# Shaping a minibinder against a DUF6262 family protein

The target is a DUF6262 family protein from Carnobacterium maltaromaticum.

Target sequence: MVNNQPNTEGLVKHIKNKSEKSNWNVEQAIKEMKSLSIPINFSSVAKRAQVSKTYLYKHVSFRKEILTLRLFPSVIKKEEKKSINSKDVLIDVLRSRIQVLEKEKALLKMEVKQLKLDNKEQLGELYDSI

Starting binder, 91 residues: SIEAQVQDLFRGVMMAQGKIDQYVAAVENGDFSAIDKEDAEDLEGVGEAHFEQAESLEKQATDPDDLRMLAMIKRMIRKNLRDVRAVLRAL

The predicted pose of the binder on its target:
């Protein structure tokens, strides 16, 4: 390497272009898999887009999209393969939603409990400092 | 906004927890055919990424309510990681 200063600009541009290409590959892979009805999961997207699964886990938007597509379409499709009628599939979806809501409720109850403990501790500290 | 990202992280962690809880229940019932090992491994990787995101948001957040919510979210992620790792050990 004869000139490090000019190569520094080239290296930065190369890194940026590689990241942009990887994102485009993932976006195209997901788009194509949706249109072709190919099952979407972290392994299939990683393979098609030529990226690592870790790349997908760490990219917030891709992680969220793949997780959502994996959990909902695959569950419904699997239930239809069992020849479960549409009423049974709807019941399973609703039960899953209820489970999520119950966990959200429990976490909010824990937050309220923690906030009450924080307030009690503040009052105790004030009382002791008198 | 940080608040929007914290709420989005919370929803993602809850979604992962729902599937992990299904796998935990399957292990407890001895129904190992209901468990997709590759999916459980992905849920572990997702949980690790959730924790990194929570720590990154903690460094950016200034609102005490956001910081309190992130502390709760990190406890949820640690539970998810503990549970999915136990599922994987049982396979």
């Amino acid at each position: 390497m004869v000139n490090n200063q000019p190569n520094t600009e080239g290296l930065v541009k190369h890194i940026k272009n590689k990241s942009e290409k990887s994102n485009w590959n993932v976006e195209q892979a997901i788009k194509e898999m949706k249109s072709l009805s190919i099952p979407i999961n972290f392994s299939s997207v990683a393979k098609r887009a030529q990226v690592s699964k870790t790349y997908l886990y760490k990219h917030v938007s891709f992680r969220k999209e793949i997780l959502t597509l994996r959990l909902f379409p695959s569950v419904i499709k699997k239930e239809e393969k069992k020849s479960i009628n549409s009423k049974d599939v709807l019941i399973d979806v609703l039960r899953s939603r209820i489970q999520v809501l119950e966990k959200e409720k429990a976490l909010l109850k824990m937050e309220v409990k923690q906030l009450k403990l924080d307030n009690k501790e503040q009052l105790g500290e004030l009382y002791d400092s008198i | 906004s940080i608040e929007a990202q914290v709420q989005d992280l919370f929803r993602g962690v809850m979604m992962a927890q729902g599937k992990i809880d299904q796998y935990v229940a399957a292990v407890e019932n001895g129904d190992f055919s209901a468990i997709d090992k590759e999916d459980a491994e992905d849920l572990e990787g997702v949980g690790e990424a959730h924790f990194e995101q929570a720590e990154s948001l903690e460094k950016q957040a200034t609102d005490p309510d956001d910081l309190r919510m992130l502390a709760m979210i990190k406890r949820m992620i640690r539970k998810n990681l503990r549970d999915v790792r136990a599922v994987l050990r049982a396979l």

The site is mostly helical. It mixes basic target residues (Lys53, Lys58, Arg63, Lys64, Arg70) with aromatic and aliphatic ones (Phe42, Tyr57, Val60, Leu67, Leu71, Phe72). All structures and changes in binding here are predicted, not measured. Each step mutates the template, the best binder so far.

## Step 1: p.Gln17Asn/p.Glu38Leu/p.Glu41Lys/p.Val46Ala

Binder Val46 rests against target Phe42, Tyr57 and Arg63, while Glu38 hydrogen-bonds to target Ser43. Binder Glu41 grazes target Tyr57, and Gln17 has no steady partner.

There is reason to expect that these mutations make binding much weaker. The variant cannot be placed reliably. A smaller side chain at 46 and a lost hydrogen bond may both contribute.

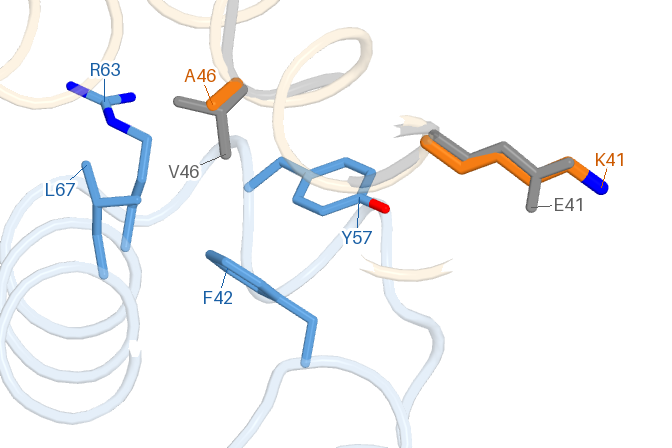
p.Val46Ala/p.Glu41Lys overlaid on the template pose, with old side chains gray, new ones orange, and target Phe42, Tyr57, Arg63 and Leu67 blue. Throughout, dashed lines are the polar contacts of just the one model drawn; the text goes by what most predictions agree on, which may be fewer bonds.

## Step 2: p.Arg11Met/p.Gly18Val/p.Gln53Glu/p.Val84Ile

Of these binder residues, only Gln53 engages the target, touching its Val60 and hydrogen-bonding to its Arg63.

Judged against the template, the variant's predicted hold is about as firm, so the template stays. Binder Glu53 still meets target Val60 and forms a salt bridge with Arg63, perhaps an even exchange of polar contacts. The other new residues make little or no contact.

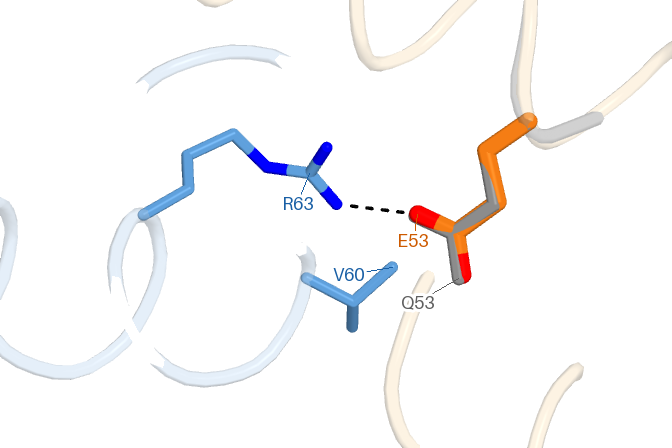
p.Gln53Glu in the new pose, beside target Val60 and Arg63.

## Step 3: p.Lys19Arg

Binder Lys19 makes no lasting target contact.

On this prediction, the mutation would leave binding about the same, and it is not kept. Arg19 reaches target Leu71 in a shifted pose, a contact that apparently adds little.

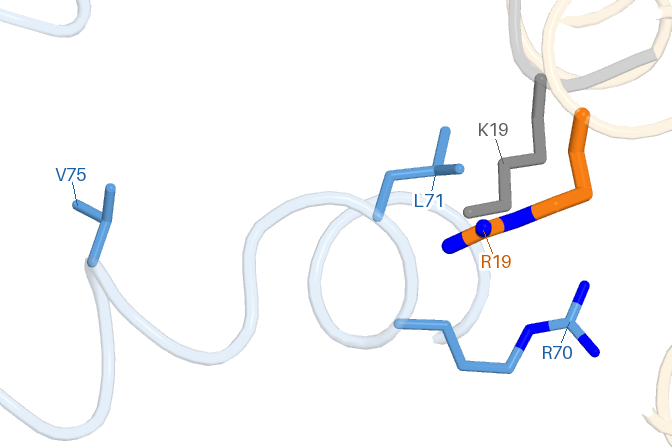
p.Lys19Arg with target Arg70, Leu71 and Val75.

## Step 4: p.Phe10Ile/p.Met14Gly/p.Gly18Tyr/p.Gln53Met

Binder Met14 lies against target Glu104 and Leu107, and Gln53 engages target Val60 and Arg63. Binder Phe10 and Gly18 lack steady partners.

Once evaluated, this binder is predicted to bind more weakly than the template. Its Tyr18 gains target Leu71, but Gly14 loses contact and Met53 only brushes target Val60. The lost packing and hydrogen bond plausibly outweigh the gain.

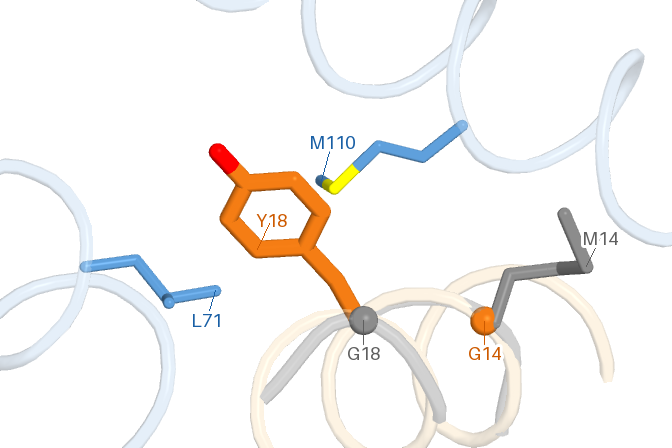
p.Met14Gly/p.Gly18Tyr in the new pose, with target Leu71 and Met110.

## Step 5: p.Gly12Leu/p.Val27Ser/p.Ala49Gly/p.Thr62Glu

Binder Gly12 skims target Leu67, and Ala49 sits against target Tyr57. Binder Val27 and Thr62 do not engage the target.

According to the prediction, this variant binds better, and it becomes the template. The pose shifts: Leu12 leans on target Lys64, the Gly49 backbone hydrogen-bonds to target Arg63, and binder Met15 leaves target Leu67. Leucine may add buried surface while glycine exposes the backbone, but no single mutation can be credited.

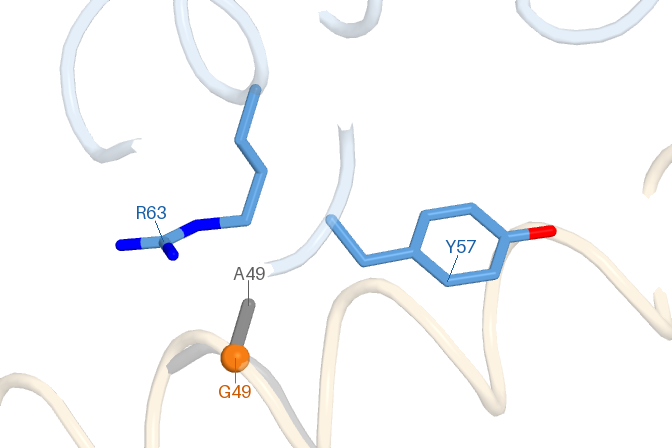
p.Ala49Gly in the new pose, with target Tyr57 and Arg63.

## Step 6: p.Gly45Ile

Binder Gly45, in helix 2, lightly touches target Tyr57.

There is reason to expect that isoleucine here weakens binding greatly. No reliable complex emerges. The branched side chain probably finds no room where the helix passes the tyrosine ring.

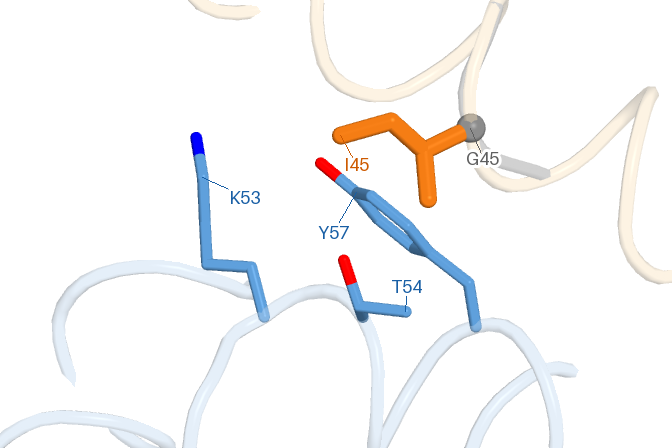
p.Gly45Ile overlaid on the template pose, with target Lys53, Thr54 and Tyr57.

## Step 7: p.Phe10Pro/p.Ala16Met/p.Asp39Met/p.Gly49Ala

Binder Asp39 forms a salt bridge with target Arg70 and touches Leu71 next to it. Gly49 bonds to target Arg63, Ala16 grazes target Phe72, and Phe10 has no steady partner.

Against the template, the modelled hold is neither firmer nor looser, and nothing is carried forward. Met39 lies along target Arg70 and Leu71, Ala49 meets target Tyr57 and Arg63, Met16 reaches target Leu67, and Pro10 meets target Met110. Added packing may offset the lost polar bonds.

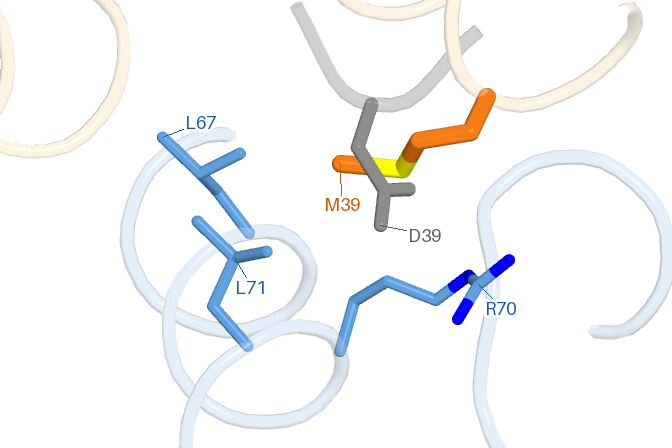
p.Asp39Met with target Leu67, Arg70 and Leu71.

## Step 8: p.Asp39Phe

Binder Asp39, which pairs with target Arg70 and touches Leu71, now changes alone.

On this prediction, phenylalanine would make binding stronger, and the variant becomes the template. Its ring spans target Leu67, Arg70 and Leu71 in a shifted pose. Covering the leucines and the arginine's aliphatic stem seems worth more than the salt bridge.

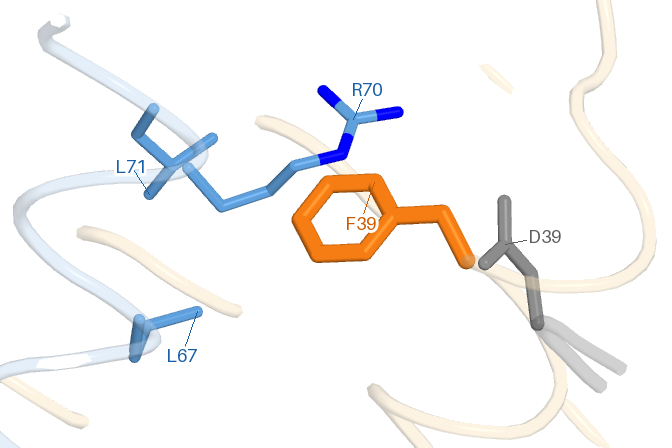
p.Asp39Phe with target Leu67, Arg70 and Leu71.

## Step 9: p.Asp8Tyr/p.Phe39Trp/p.Asp42Leu/p.Val46Thr

Binder Asp42 touches target Phe42, pairs with Lys53 and hydrogen-bonds to Tyr57. Binder Asp8 pairs with target Lys64, Val46 meets target Phe42 and Arg63, and Phe39 covers the leucine patch.

On evaluation, this binder is expected to bind far more weakly than the template. Its placement is uncertain. Removing the carboxylates that face the target's lysines is a likely cause, though the other mutations may contribute.

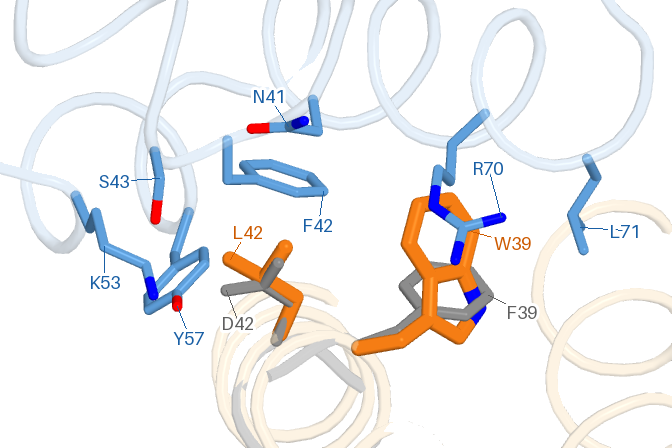
p.Phe39Trp/p.Asp42Leu overlaid on the template pose, with target Phe42, Lys53, Tyr57, Arg70 and Leu71.

## Step 10: p.Leu12Asn/p.Asp21Tyr/p.Phe39Leu/p.Gly49Pro

Binder Leu12 touches target Lys64, Phe39 covers the leucine patch, and Gly49 bonds to target Arg63. Binder Asp21 has no steady partner in this template.

According to the prediction, the variant binds worse than the template. Leu39 retains only target Arg70. Asn12 keeps target Lys64, Tyr21 gains target Met110 and Gln114, and Pro49 meets target Tyr57, Lys58 and Arg63. Uncovering the leucines, and perhaps straining helix 2 with proline, may outweigh these gains.

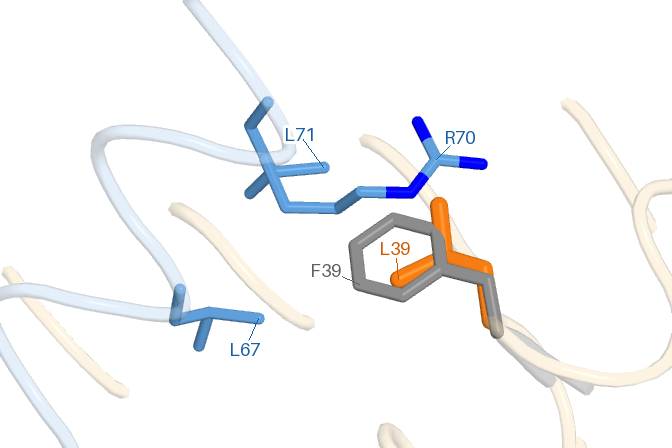
p.Phe39Leu in the new pose, with target Leu67, Arg70 and Leu71.

## Step 11: p.Asp8Pro/p.Asp36Tyr/p.Gly49Glu/p.Glu52Met

Binder Asp8, Asp36 and Glu52 form salt bridges with target Lys64, Arg70 and Lys58, respectively. Gly49 bonds to target Arg63.

There is reason to expect much weaker binding from this set. No dependable pose is found. Lost charge pairs, proline within helix 1 and crowding at binder position 49 are all possible causes.

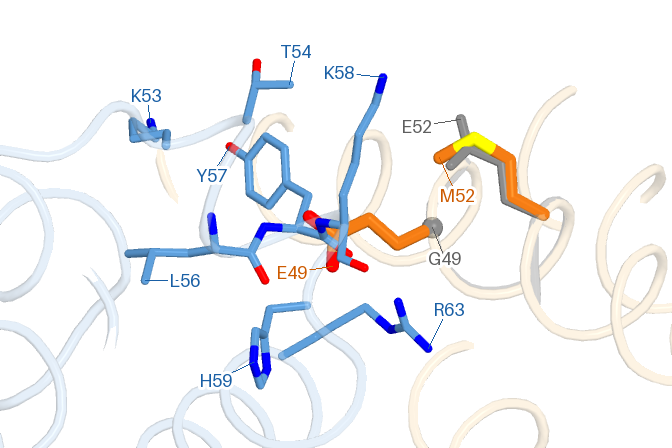
p.Gly49Glu/p.Glu52Met overlaid on the template pose, with target Tyr57, Lys58 and Arg63.

## Step 12: p.Met76Gln

Binder Met76, in helix 3, has no steady target contact.

Judged against the template, the computed hold is essentially unchanged, and methionine stays. Gln76 also finds no partner, which probably explains the indifference.

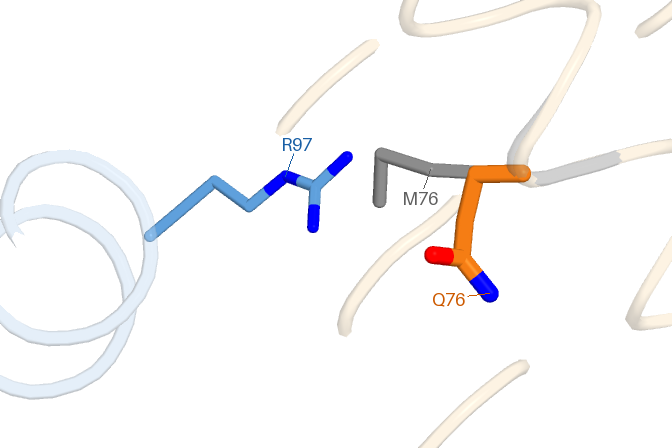
p.Met76Gln in the new pose, with target Arg97.

## Step 13: p.Gln17Lys

Binder Gln17, in helix 1, does not engage the target.

On this prediction, lysine would make no appreciable difference, and it is not kept. Lys17 brushes target Met110, while a shift brings binder Phe10 and Met72 against target Glu111 and Leu115. These contacts outside the main site appear to matter little.

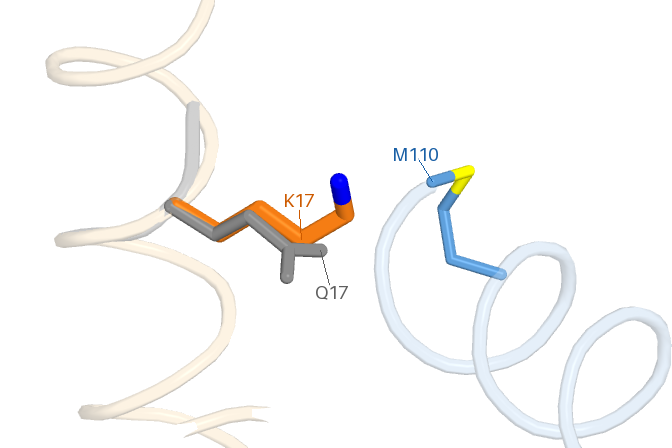
p.Gln17Lys in the new pose, with target Met110.

## Step 14: p.Met14Lys/p.Glu38Ala/p.Phe39Tyr/p.Leu43Trp

Binder Glu38 bonds to target Ser43, Phe39 covers the leucine patch, and Leu43 skims target Leu67. Binder Met14 no longer has a steady partner.

When evaluated, this binder is predicted to bind more weakly than the template. Trp43 settles on target Leu67, but Tyr39 keeps only target Arg70 and Ala38 loses the hydrogen bond. As the pose shifts, binder Asp42 replaces Asp36 opposite target Arg70, and binder Lys19 leaves target Leu71. The larger rings may displace the binder, though the effects cannot be separated here.

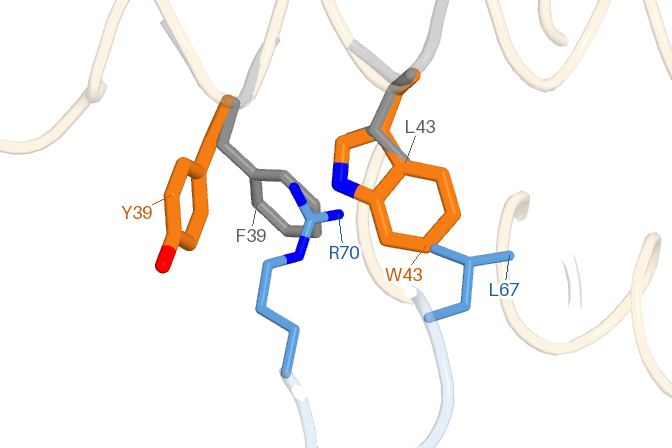
p.Phe39Tyr/p.Leu43Trp in the new pose, with target Leu67 and Arg70.

## Step 15: p.Met14Trp

Binder Met14, unengaged in the template, changes alone.

According to the prediction, the variant binds much like the template, which is retained. Trp14 reaches target Glu102, another peripheral contact of apparently little value.

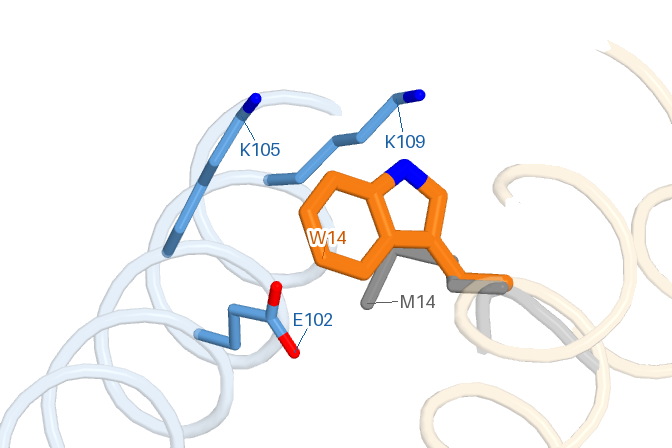
p.Met14Trp in the new pose, with target Glu102, Lys105 and Lys109.

## Step 16: p.Asp42Val

Binder Asp42 rests on target Phe42 while its carboxylate engages target Lys53 and Tyr57.

There is reason to expect that valine makes binding far weaker. The binder can no longer be positioned with confidence. Valine can form neither the salt bridge nor the hydrogen bond, suggesting that these polar contacts anchor helix 2.

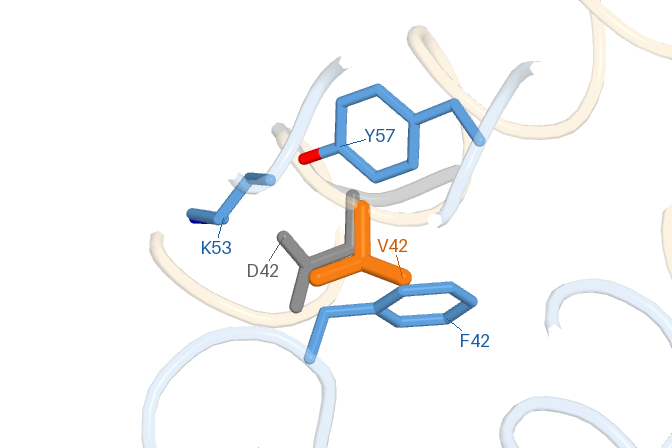
p.Asp42Val overlaid on the template pose, with target Phe42, Lys53 and Tyr57.

## Step 17: p.Phe39Tyr

Binder Phe39 spans target Leu67, Arg70 and Leu71. Tyrosine adds a hydroxyl to its ring.

Judged against the template, the predicted hold is looser. As in step 14, Tyr39 keeps only target Arg70, and binder Lys19 loses target Leu71. The hydroxyl is probably costly to bury against leucines, so the ring moves off them.

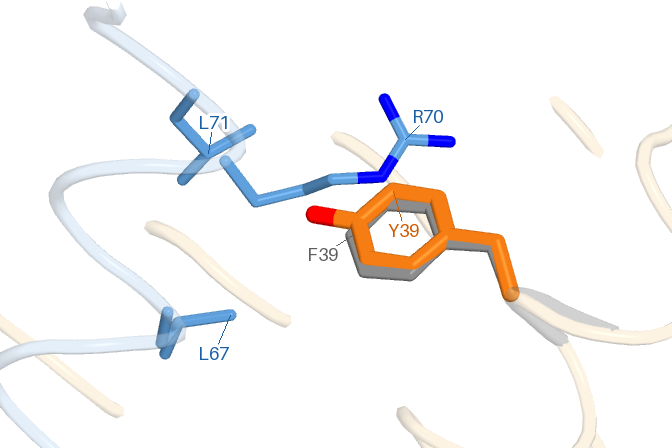
p.Phe39Tyr in the new pose, with target Leu67, Arg70 and Leu71.

## What the target wants from a binder

The best design is the template from step 8, carrying p.Gly12Leu/p.Val27Ser/p.Asp39Phe/p.Ala49Gly/p.Thr62Glu. It is predicted to bind far better than the starting binder, with a confidently modelled interface.

Final sequence: SIEAQVQDLFRLVMMAQGKIDQYVAASENGDFSAIDKEFAEDLEGVGEGHFEQAESLEKQAEDPDDLRMLAMIKRMIRKNLRDVRAVLRAL

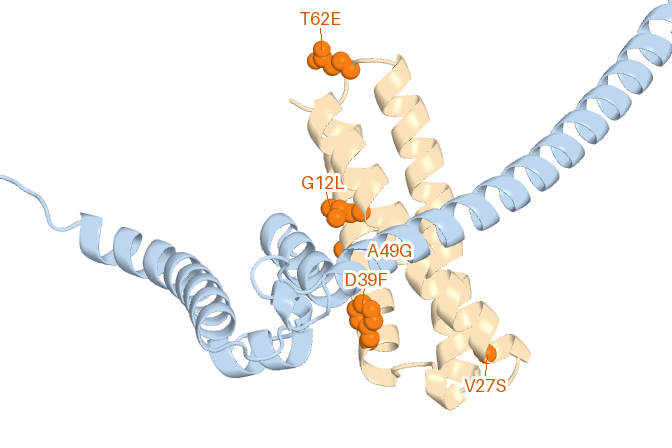
The final complex, with the target pale blue, the binder pale orange and side chains that differ from the start as orange spheres.

The predictions favor an interface centered on binder helix 2. Single mutations give the clearest lessons: aspartate at 42 to engage target Lys53 and Tyr57, phenylalanine at 39 to cover target Leu67 and Leu71, and glycine at 45 beside target Tyr57.

Support for binder Val46, Leu12 and Gly49 is less direct, coming from combined mutations, and alanine at 49 is tolerated in one combination. The same caution applies to binder Asp8, Asp36 and Glu52, which match the target's positive charges, and to Glu38 and Gln53, which hydrogen-bond to target Ser43 and Arg63.

The predictions disfavor an aliphatic residue at binder position 42, bulk at 45 and a ring hydroxyl at 39. They show no clear reward for the peripheral contacts added at 14, 17 or 19.